# A minibinder on the surface of NusG

The target is the transcription termination/antitermination protein NusG: MYKSYKKRWYVLQAFSGFEGRIAQSIREHVKLKKMEKLFGEVMVPSEEVIEIKAGQRKKSEYKFFPGYVLIQMIMNESSWHLVRSIPRVLGFIGGTPDRPLPITDQEVNTIINKLKQVGDKPRPKTLFEPGETVRVNDGPFSDFNGIVEEVDYEKNRLKVSVSIFGRSTPVELDFSQVKKN

The starting minibinder has 73 residues: SEEEEYIERQIEEKIREMEEKVEEAKEFRRKNGNSGKGGYPFLGLDAFLAFMSILIRLLRERLEELRRERRRR

Computed backbone of the complex, before any changes:
């Protein structure tokens, strides 16, 4: 077993769709086994987005890397076993199963900081996605619903297909002229 | 063994899938730009590309280790 004397970042392979549950389960087991000193952050590399399916809005997660979890830990036999005991964890990526390879310092600087920047960047007050249903709250089409076709975050403008008596009319609107449903 | 060959093929297929996703993302970035155009939904594209590079490297190293083990037998 390769031992690490400081916290390093590792890539964990997991069942796709369970990344968030696994991250939470790791945090819970770390507390339960009183191993907080061996562990740092657990990250699921994803961005939260809003999807519209079958005419309904639902909150979903755009996963940059489905089936993977990033974990900061001191690698030793006990910490390794804790992680491998979590349901639906397939194992660590890289090296051998018994001697996982951590993310290099260069890779850490490149990826972990970029992932944190995604979460820290100023965001539009309201995020819009193509295919999303919105309601117009200003202008001649006020109180009508429409579907977002295109979004321009630089100019804060939308191209919305507004449904009027069963006919779709494309309209260019400002973010302030619509509301998410 | 057949089991070892199956595992190697699974890793090779995963690498191939990841390489295809990388090319799709690069084409998407090329068409939509990463220089401040295209807006917020593309903010994570550089992070995606960087992480896929890490994954491909890690999987290739594991594949080479499995191939070395097989040759020793």
């Amino acid at each position: 077993m390769y031992k690490s004397y400081k916290k390093r970042w590792y890539v964990l392979q997991a069942f796709s769709g369970f990344e968030g549950r696994i991250a939470q389960s790791i945090r819970e087991h770390v507390k339960l086994k009183k191993m907080e000193k061996l562990f740092g952050e657990v990250m699921v590399p994803s961005e939260e987005v809003i999807e519209i399916k079958a005419g309904q809005r639902k909150k979903s997660e755009y996963k940059f890397f489905p089936g993977y979890v990033l974990i900061q830990m001191i690698m030793n036999e006990s910490s390794w076993h804790l992680v491998r005991s979590i349901p639906r964890v397939l194992g660590f990526i890289g090296g051998t199963p018994d001697r996982p390879l951590p993310i290099t310092d260069q890779e850490v600087n490149t990826i972990i900081n970029k992932l944190k920047q995604v979460g820290d960047k100023p965001r539009p007050k309201t995020l819009f996605e193509p295919g999303e249903t919105v309601r117009v709250n200003d202008g001649p089409f006020s109180d009508f619903n429409g579907i977002v076709e295109e979004v321009d975050y630089e100019k804060n403008r939308l191209k919305v297909s507004v449904s009027i008596f069963g006919r779709s009319t494309p309209v260019e609107l400002d973010f302030s002229q619509v509301k998410k449903n | 063994s057949e089991e070892e060959e199956y595992i190697e093929r699974q890793i090779e297929e995963k690498i191939r899938e990841m390489e295809e996703k990388v090319e799709e993302a690069k084409e998407f970035r090329r068409k939509n730009g990463n220089s401040g155009k295209g807006g917020y939904p593309f903010l994570g594209l550089d992070a995606f590309l960087a992480f896929m590079s890490i994954l491909i490297r890690l999987l290739r190293e594991r594949l080479e280790e499995l191939r070395r083990e097989r040759r020793r037998r």

The site combines a largely nonpolar patch of NusG (Val11, Phe65, Tyr68, Ile93), a loop running through Gly94, Gly95 and Leu101, and a helix bearing Glu107 and Ile111. The binder lays its second helix across them.

Every structure here, and every gain, loss or tie, is computed rather than measured. Each mutant is made from and compared with the template, meaning the best design so far. Changed residues always belong to the binder, and the residues they touch to NusG.

## The binding helix and the loop before it

Ile54 rests against NusG's Ile103, Glu107 and Ile111, Gly36 grazes Glu154, and Glu24 has no steady partner. Is changing Glu24 to Ala, Gly36 to Ser and Ile54 to Leu an improvement or a regression? Neither; predicted binding is on par. The pose shifts, but Leu54 keeps the same neighbours, as might be expected of an isomer.

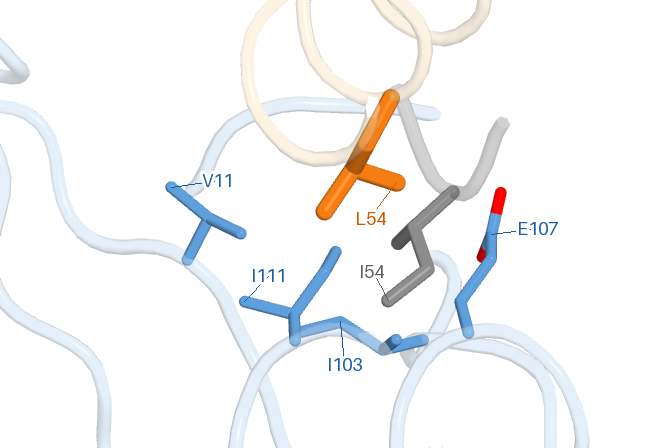
Ile54 to Leu, with the old side chain gray, the new one orange, and NusG's Val11, Ile103, Glu107 and Ile111 blue. The close-ups each come from a single predicted structure, whose polar contacts are dashed; a bond that most other predictions lack is treated as absent in the text.

Gly38 brushes the target's Tyr153 and Glu154, while Pro41 makes no lasting contact. How does changing Gly38 to Thr and Pro41 to Ile alter recognition? Modelled recognition is essentially unchanged. Ile41 reaches Tyr153 and Glu154 in a shifted pose, so added contact need not bring a gain.

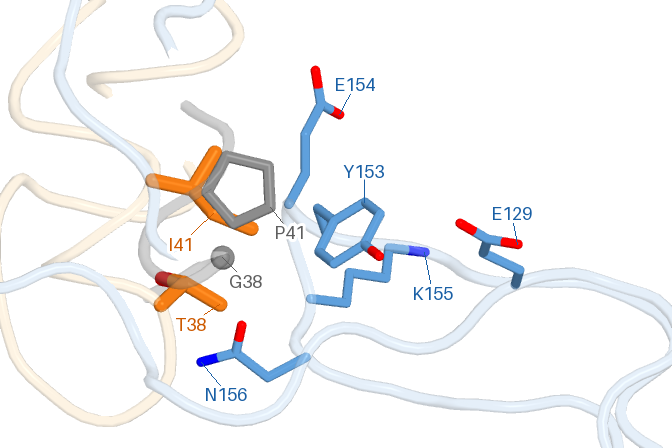
Pro41 to Ile and Gly38 to Thr, near NusG's Tyr153 and Glu154.

Phe51 sits among NusG's Val11, Phe65, Tyr68, Leu70 and Ile111. Arg57 forms a salt bridge with Glu107, and Leu58 meets Val11, Ile93, Gly94 and Leu101. Would changing Phe51 to Val, Arg57 to Tyr and Leu58 to Phe make the binder better? Probably not; it looks worse in the prediction, and cannot be placed reliably. Lost bulk, lost charge or crowding could each be responsible.

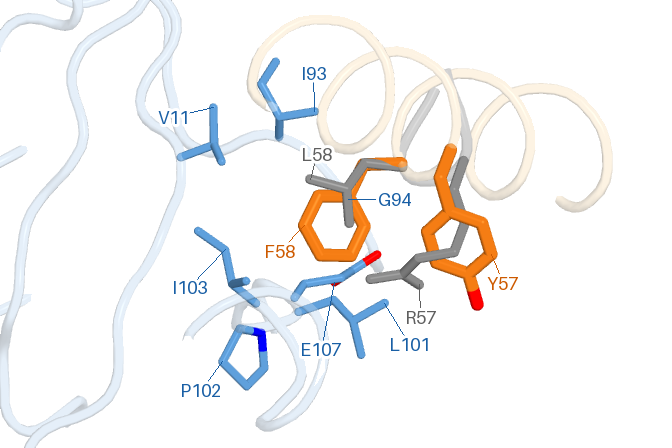
Leu58 to Phe and Arg57 to Tyr, laid onto the template's pose near NusG's Val11, Ile93 and Glu107.

Gly39 has no steady hold on the target. Does changing Gly39 to Met enhance affinity? No, computed affinity is comparable. The methionine finds NusG's Pro130, apparently too peripheral a contact to matter.

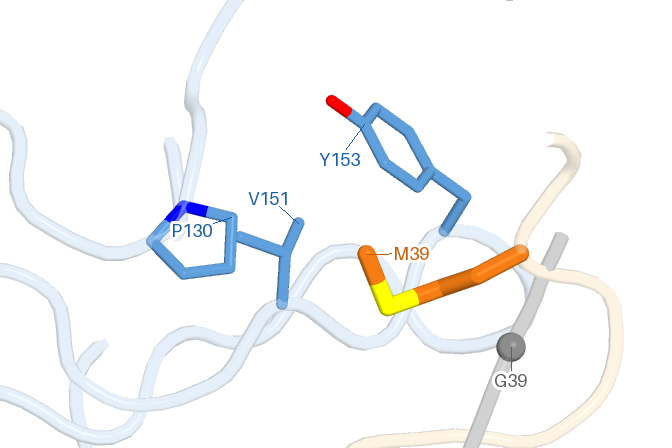
Gly39 to Met, beside NusG's Pro130, Val151 and Tyr153.

## Around the target's Glu107 and Phe65

How would changing only Arg57 to His, at the salt bridge with NusG's Glu107, affect the interaction? It is predicted to weaken it, and no dependable pose emerges. Histidine is shorter and mostly uncharged, so it probably cannot replace arginine opposite the carboxylate.

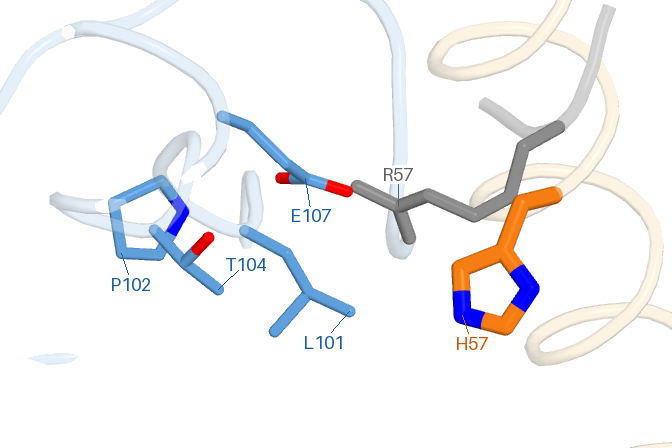
Arg57 to His, near NusG's Pro102 and Glu107.

Glu61 skims the target's Leu101, Glu65 leans on Thr96, and Pro41 lacks a regular partner. Does changing Pro41 to Asp, Glu61 to Arg and Glu65 to Arg give a better or a worse binder? A worse one, by prediction. Its placement is uncertain, so contacts cannot tell us which change of charge hurts.

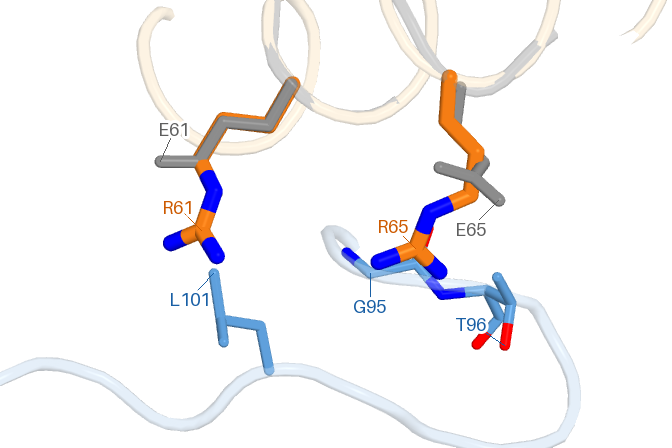
Glu65 to Arg and Glu61 to Arg, laid onto the template's pose by NusG's Gly95, Thr96 and Leu101.

Phe48 lies against NusG's Phe65. Is Phe48 to Leu a step forward or back? Neither; expected binding stays level. Leucine touches the same residue, suggesting that this contact needs no aromatic ring from the binder.

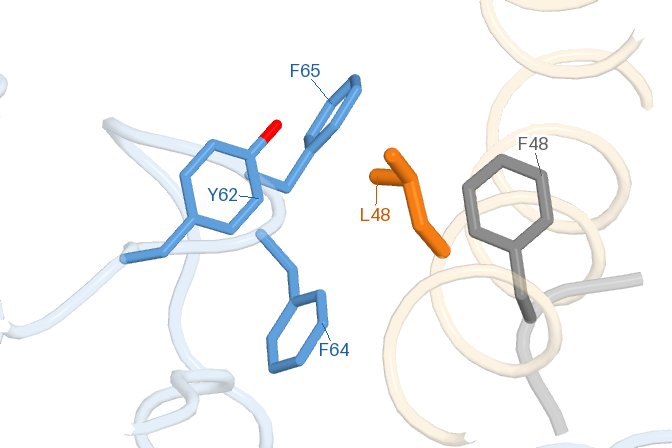
Phe48 to Leu, with NusG's Tyr62, Phe64 and Phe65.

Leu43 contacts the target's Val118 and Lys121, Asp46 just reaches Lys114, and Phe51 occupies the nonpolar patch. What happens to recognition on changing Leu43 to Asn, Asp46 to Glu and Phe51 to Gln? It worsens in the model, leaving no convincing pose. Burying polar amides in place of greasy side chains is plausibly costly, though no single change can be blamed.

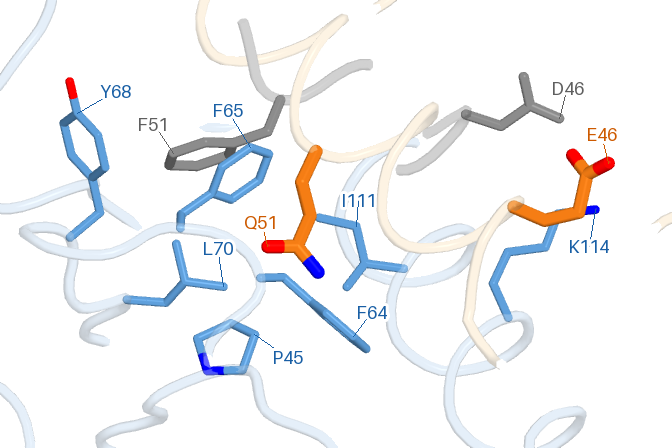
Phe51 to Gln and Asp46 to Glu, near NusG's Phe65, Tyr68, Ile111 and Lys114.

Return to the salt bridge with NusG's Glu107. Would Arg57 to Ser make a better binder? Probably not; the prediction is worse and the pose unresolved. Serine and histidine differ greatly, yet both lack arginine's reach and dependable positive charge, which is the likely common cause.

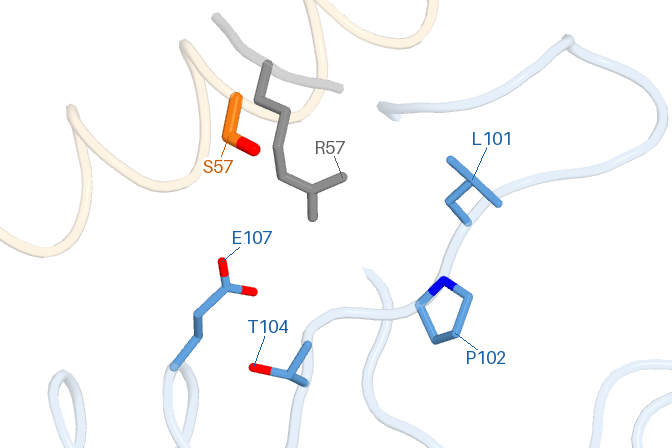
Arg57 to Ser, near NusG's Thr104 and Glu107.

Lys37, Phe48 and Glu65 touch the target's Glu154, Phe65 and Thr96, respectively. Does changing Lys37 to Ile, Phe48 to Met and Glu65 to Leu raise affinity? No, predicted affinity is similar. As the binder shifts, Ile37 meets Tyr153, Met48 stays with Phe65 and Leu65 meets Gly95, seemingly an even trade.

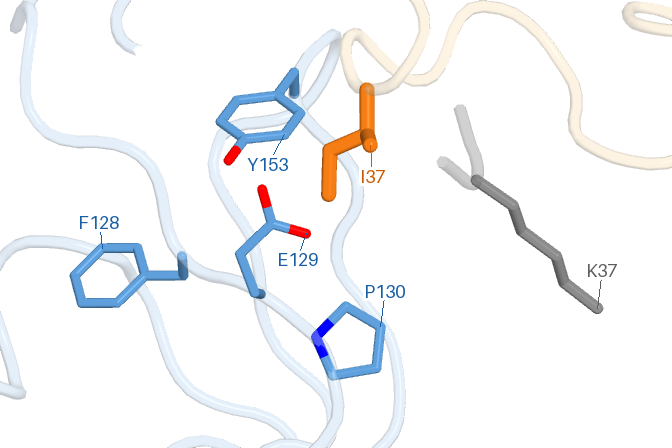
Lys37 to Ile, with the old binder laid onto the new pose near NusG's Pro130 and Tyr153.

How would pairing Gly36 to Ser, at the fringe by NusG's Glu154, with Phe48 to Leu, against its Phe65, change the interaction? By the calculation, it likely wouldn't. Ser36 finds no steady partner and Leu48 keeps Phe65. As in every tie so far, the binder's Tyr40 loses its hydrogen bond to the target's Glu47, so that bond appears dispensable.

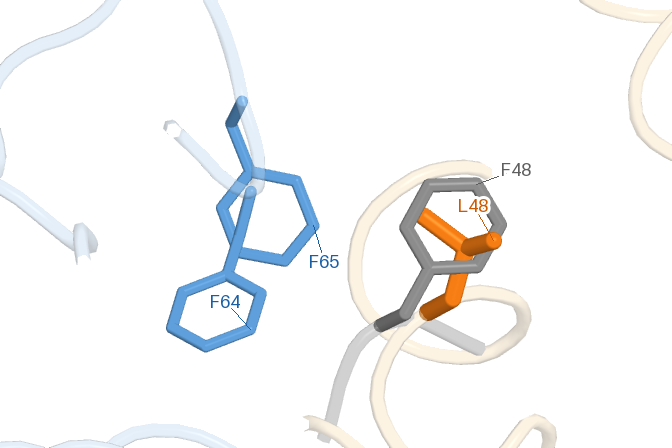
Phe48 to Leu, beside NusG's Phe64 and Phe65.

## The nonpolar patch and its borders

Leu55 lies on NusG's Tyr68, Arg57 pairs with Glu107, and Leu58 nestles by Val11, Ile93 and Leu101. Does changing Leu55 to Ile, Arg57 to His and Leu58 to Val leave a better or a worse binder? A worse one is predicted, with no trustworthy pose. His57 is already harmful alone, so we cannot judge the other two, although β-branched residues generally suit helices less well than leucine.

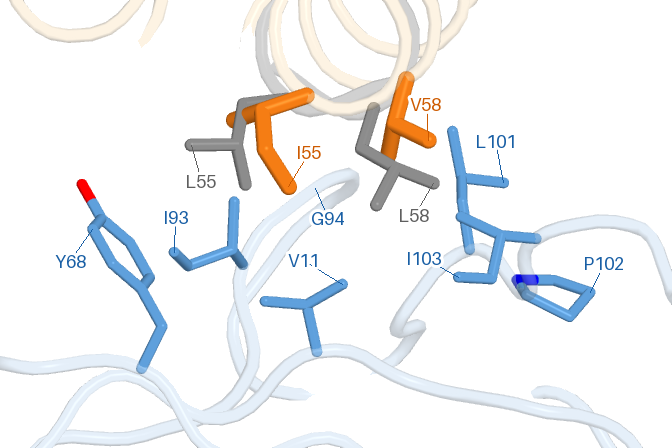
Leu58 to Val and Leu55 to Ile, near NusG's Val11, Tyr68, Ile93 and Leu101.

The template is still the starting design, whose Glu61 only brushes NusG's Leu101. Is Glu61 to Asn an improvement or a regression? A large predicted improvement, and this mutant becomes the template. Asn61 settles against Leu101 and hydrogen-bonds to the backbone of Gly95, while the binder's Arg62 gains bonds to the backbone of the target's Phe92 and Gly94. A short, neutral amide can donate hydrogen bonds as well as accept them, and probably suits this loop better than a carboxylate.

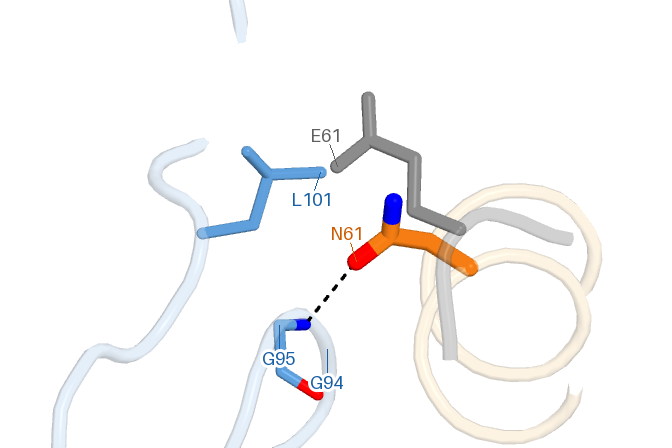
Glu61 to Asn, beside NusG's Gly94, Gly95 and Leu101.

Ala47 scarcely reaches the target's Phe65, Ile111 and Lys114, while Ile54 contacts Ile103, Glu107 and Ile111. How does changing Ala47 to Leu and Ile54 to Leu alter recognition? Modelled recognition improves, and both changes enter the template. In a shifted pose, Leu47 presses against Phe64, Ile111 and Leu115, and Leu54 adds Val11. Leu47 may be filling spare nonpolar space, but neither change is tested alone.

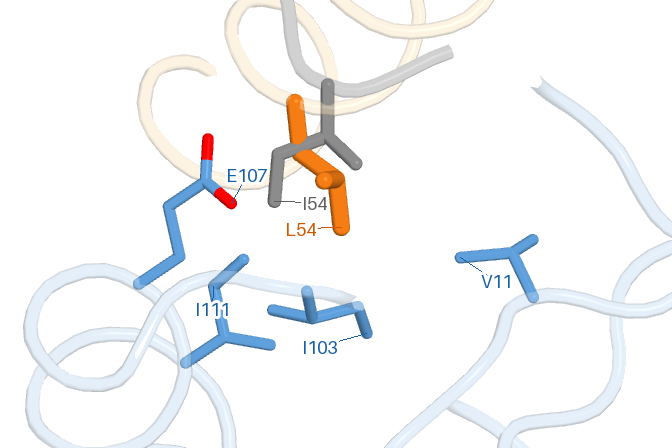
Ile54 to Leu, among NusG's Val11, Ile103, Glu107 and Ile111.

Arg62 now bonds to the backbone of NusG's Phe92, Gly94 and Gly95 and lies along the loop as far as Pro97. Phe48 still touches Phe65. Would changing Phe48 to Leu and Arg62 to Ala help? Probably not; predicted binding looks unchanged, and the template stays. Leu48 retains its partner, while Ala62 merely touches Gly94. Arginine's hydrogen bonds thus seem to matter less than the structure suggests.

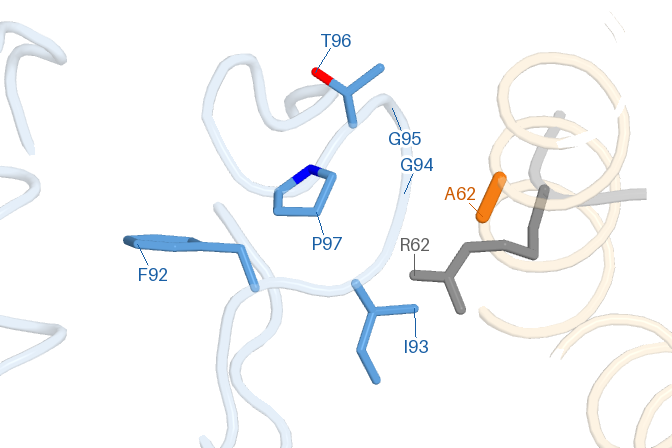
Arg62 to Ala, along NusG's Phe92 through Pro97.

Pro41 now rests on the target's Tyr153, Gly44 has no stable contact, and Arg62 holds the loop backbone. Does changing Pro41 to Ile, Gly44 to Lys and Arg62 to Gln enhance affinity? Yes, computed affinity is enhanced, and all three are kept. The pose moves, bringing Ile41 against Phe165. Lys44 forms a salt bridge with Glu47 and lies against Phe64 and Val118, while Gln62 keeps a backbone bond to Gly94. The binder's Tyr40 also regains its bond to NusG's Glu47. The new charge pair is a tempting explanation, but the credit belongs to the group.

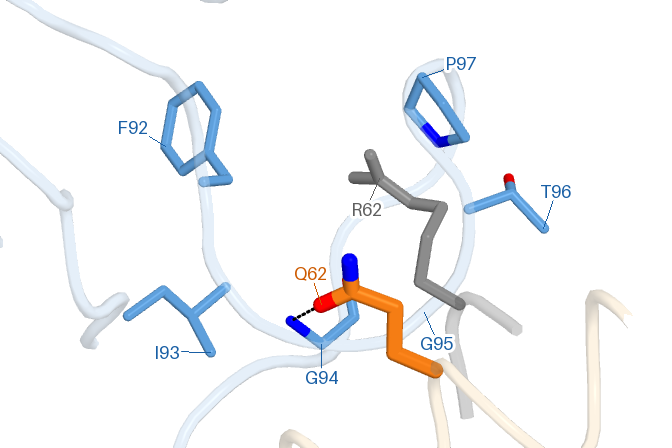
Arg62 to Gln, near NusG's Phe92, Gly94 and Gly95.

## The whole interface

That last mutant is the best overall, predicted to be far better than the start. It carries Pro41 to Ile, Gly44 to Lys, Ala47 to Leu, Ile54 to Leu, Glu61 to Asn and Arg62 to Gln.

Its sequence is: SEEEEYIERQIEEKIREMEEKVEEAKEFRRKNGNSGKGGYIFLKLDLFLAFMSLLIRLLRNQLEELRRERRRR

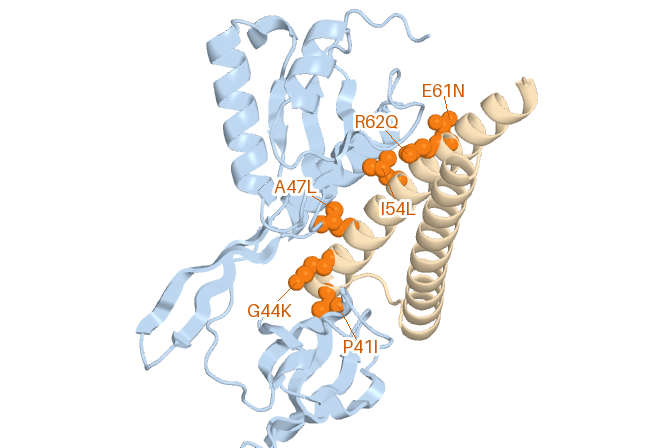
The final complex, with NusG pale blue, the binder pale orange, and side chains that differ from the start as orange spheres.

What, then, does NusG want? The predictions favor a helix with a substantial nonpolar face, here Leu47, Phe51, Leu54, Leu55 and Leu58, bordered by well-placed polar groups. The clearest evidence, from single changes, supports Arg57 opposite the target's Glu107 and Asn61 beside its Gly95 backbone. Leu47 and Leu54 are supported only as a pair, and Ile41, Lys44 and Gln62 only as a trio.

Binder positions 48 and 62 tolerate several side chains, and the changes tried at 36 through 39 bring no predicted gain. The predictions argue against replacing Arg57 with shorter or neutral residues. Less certainly, they disfavor combinations that shrink Phe51, make the nonpolar face polar, or put arginines at 61 and 65 alongside an aspartate at 41.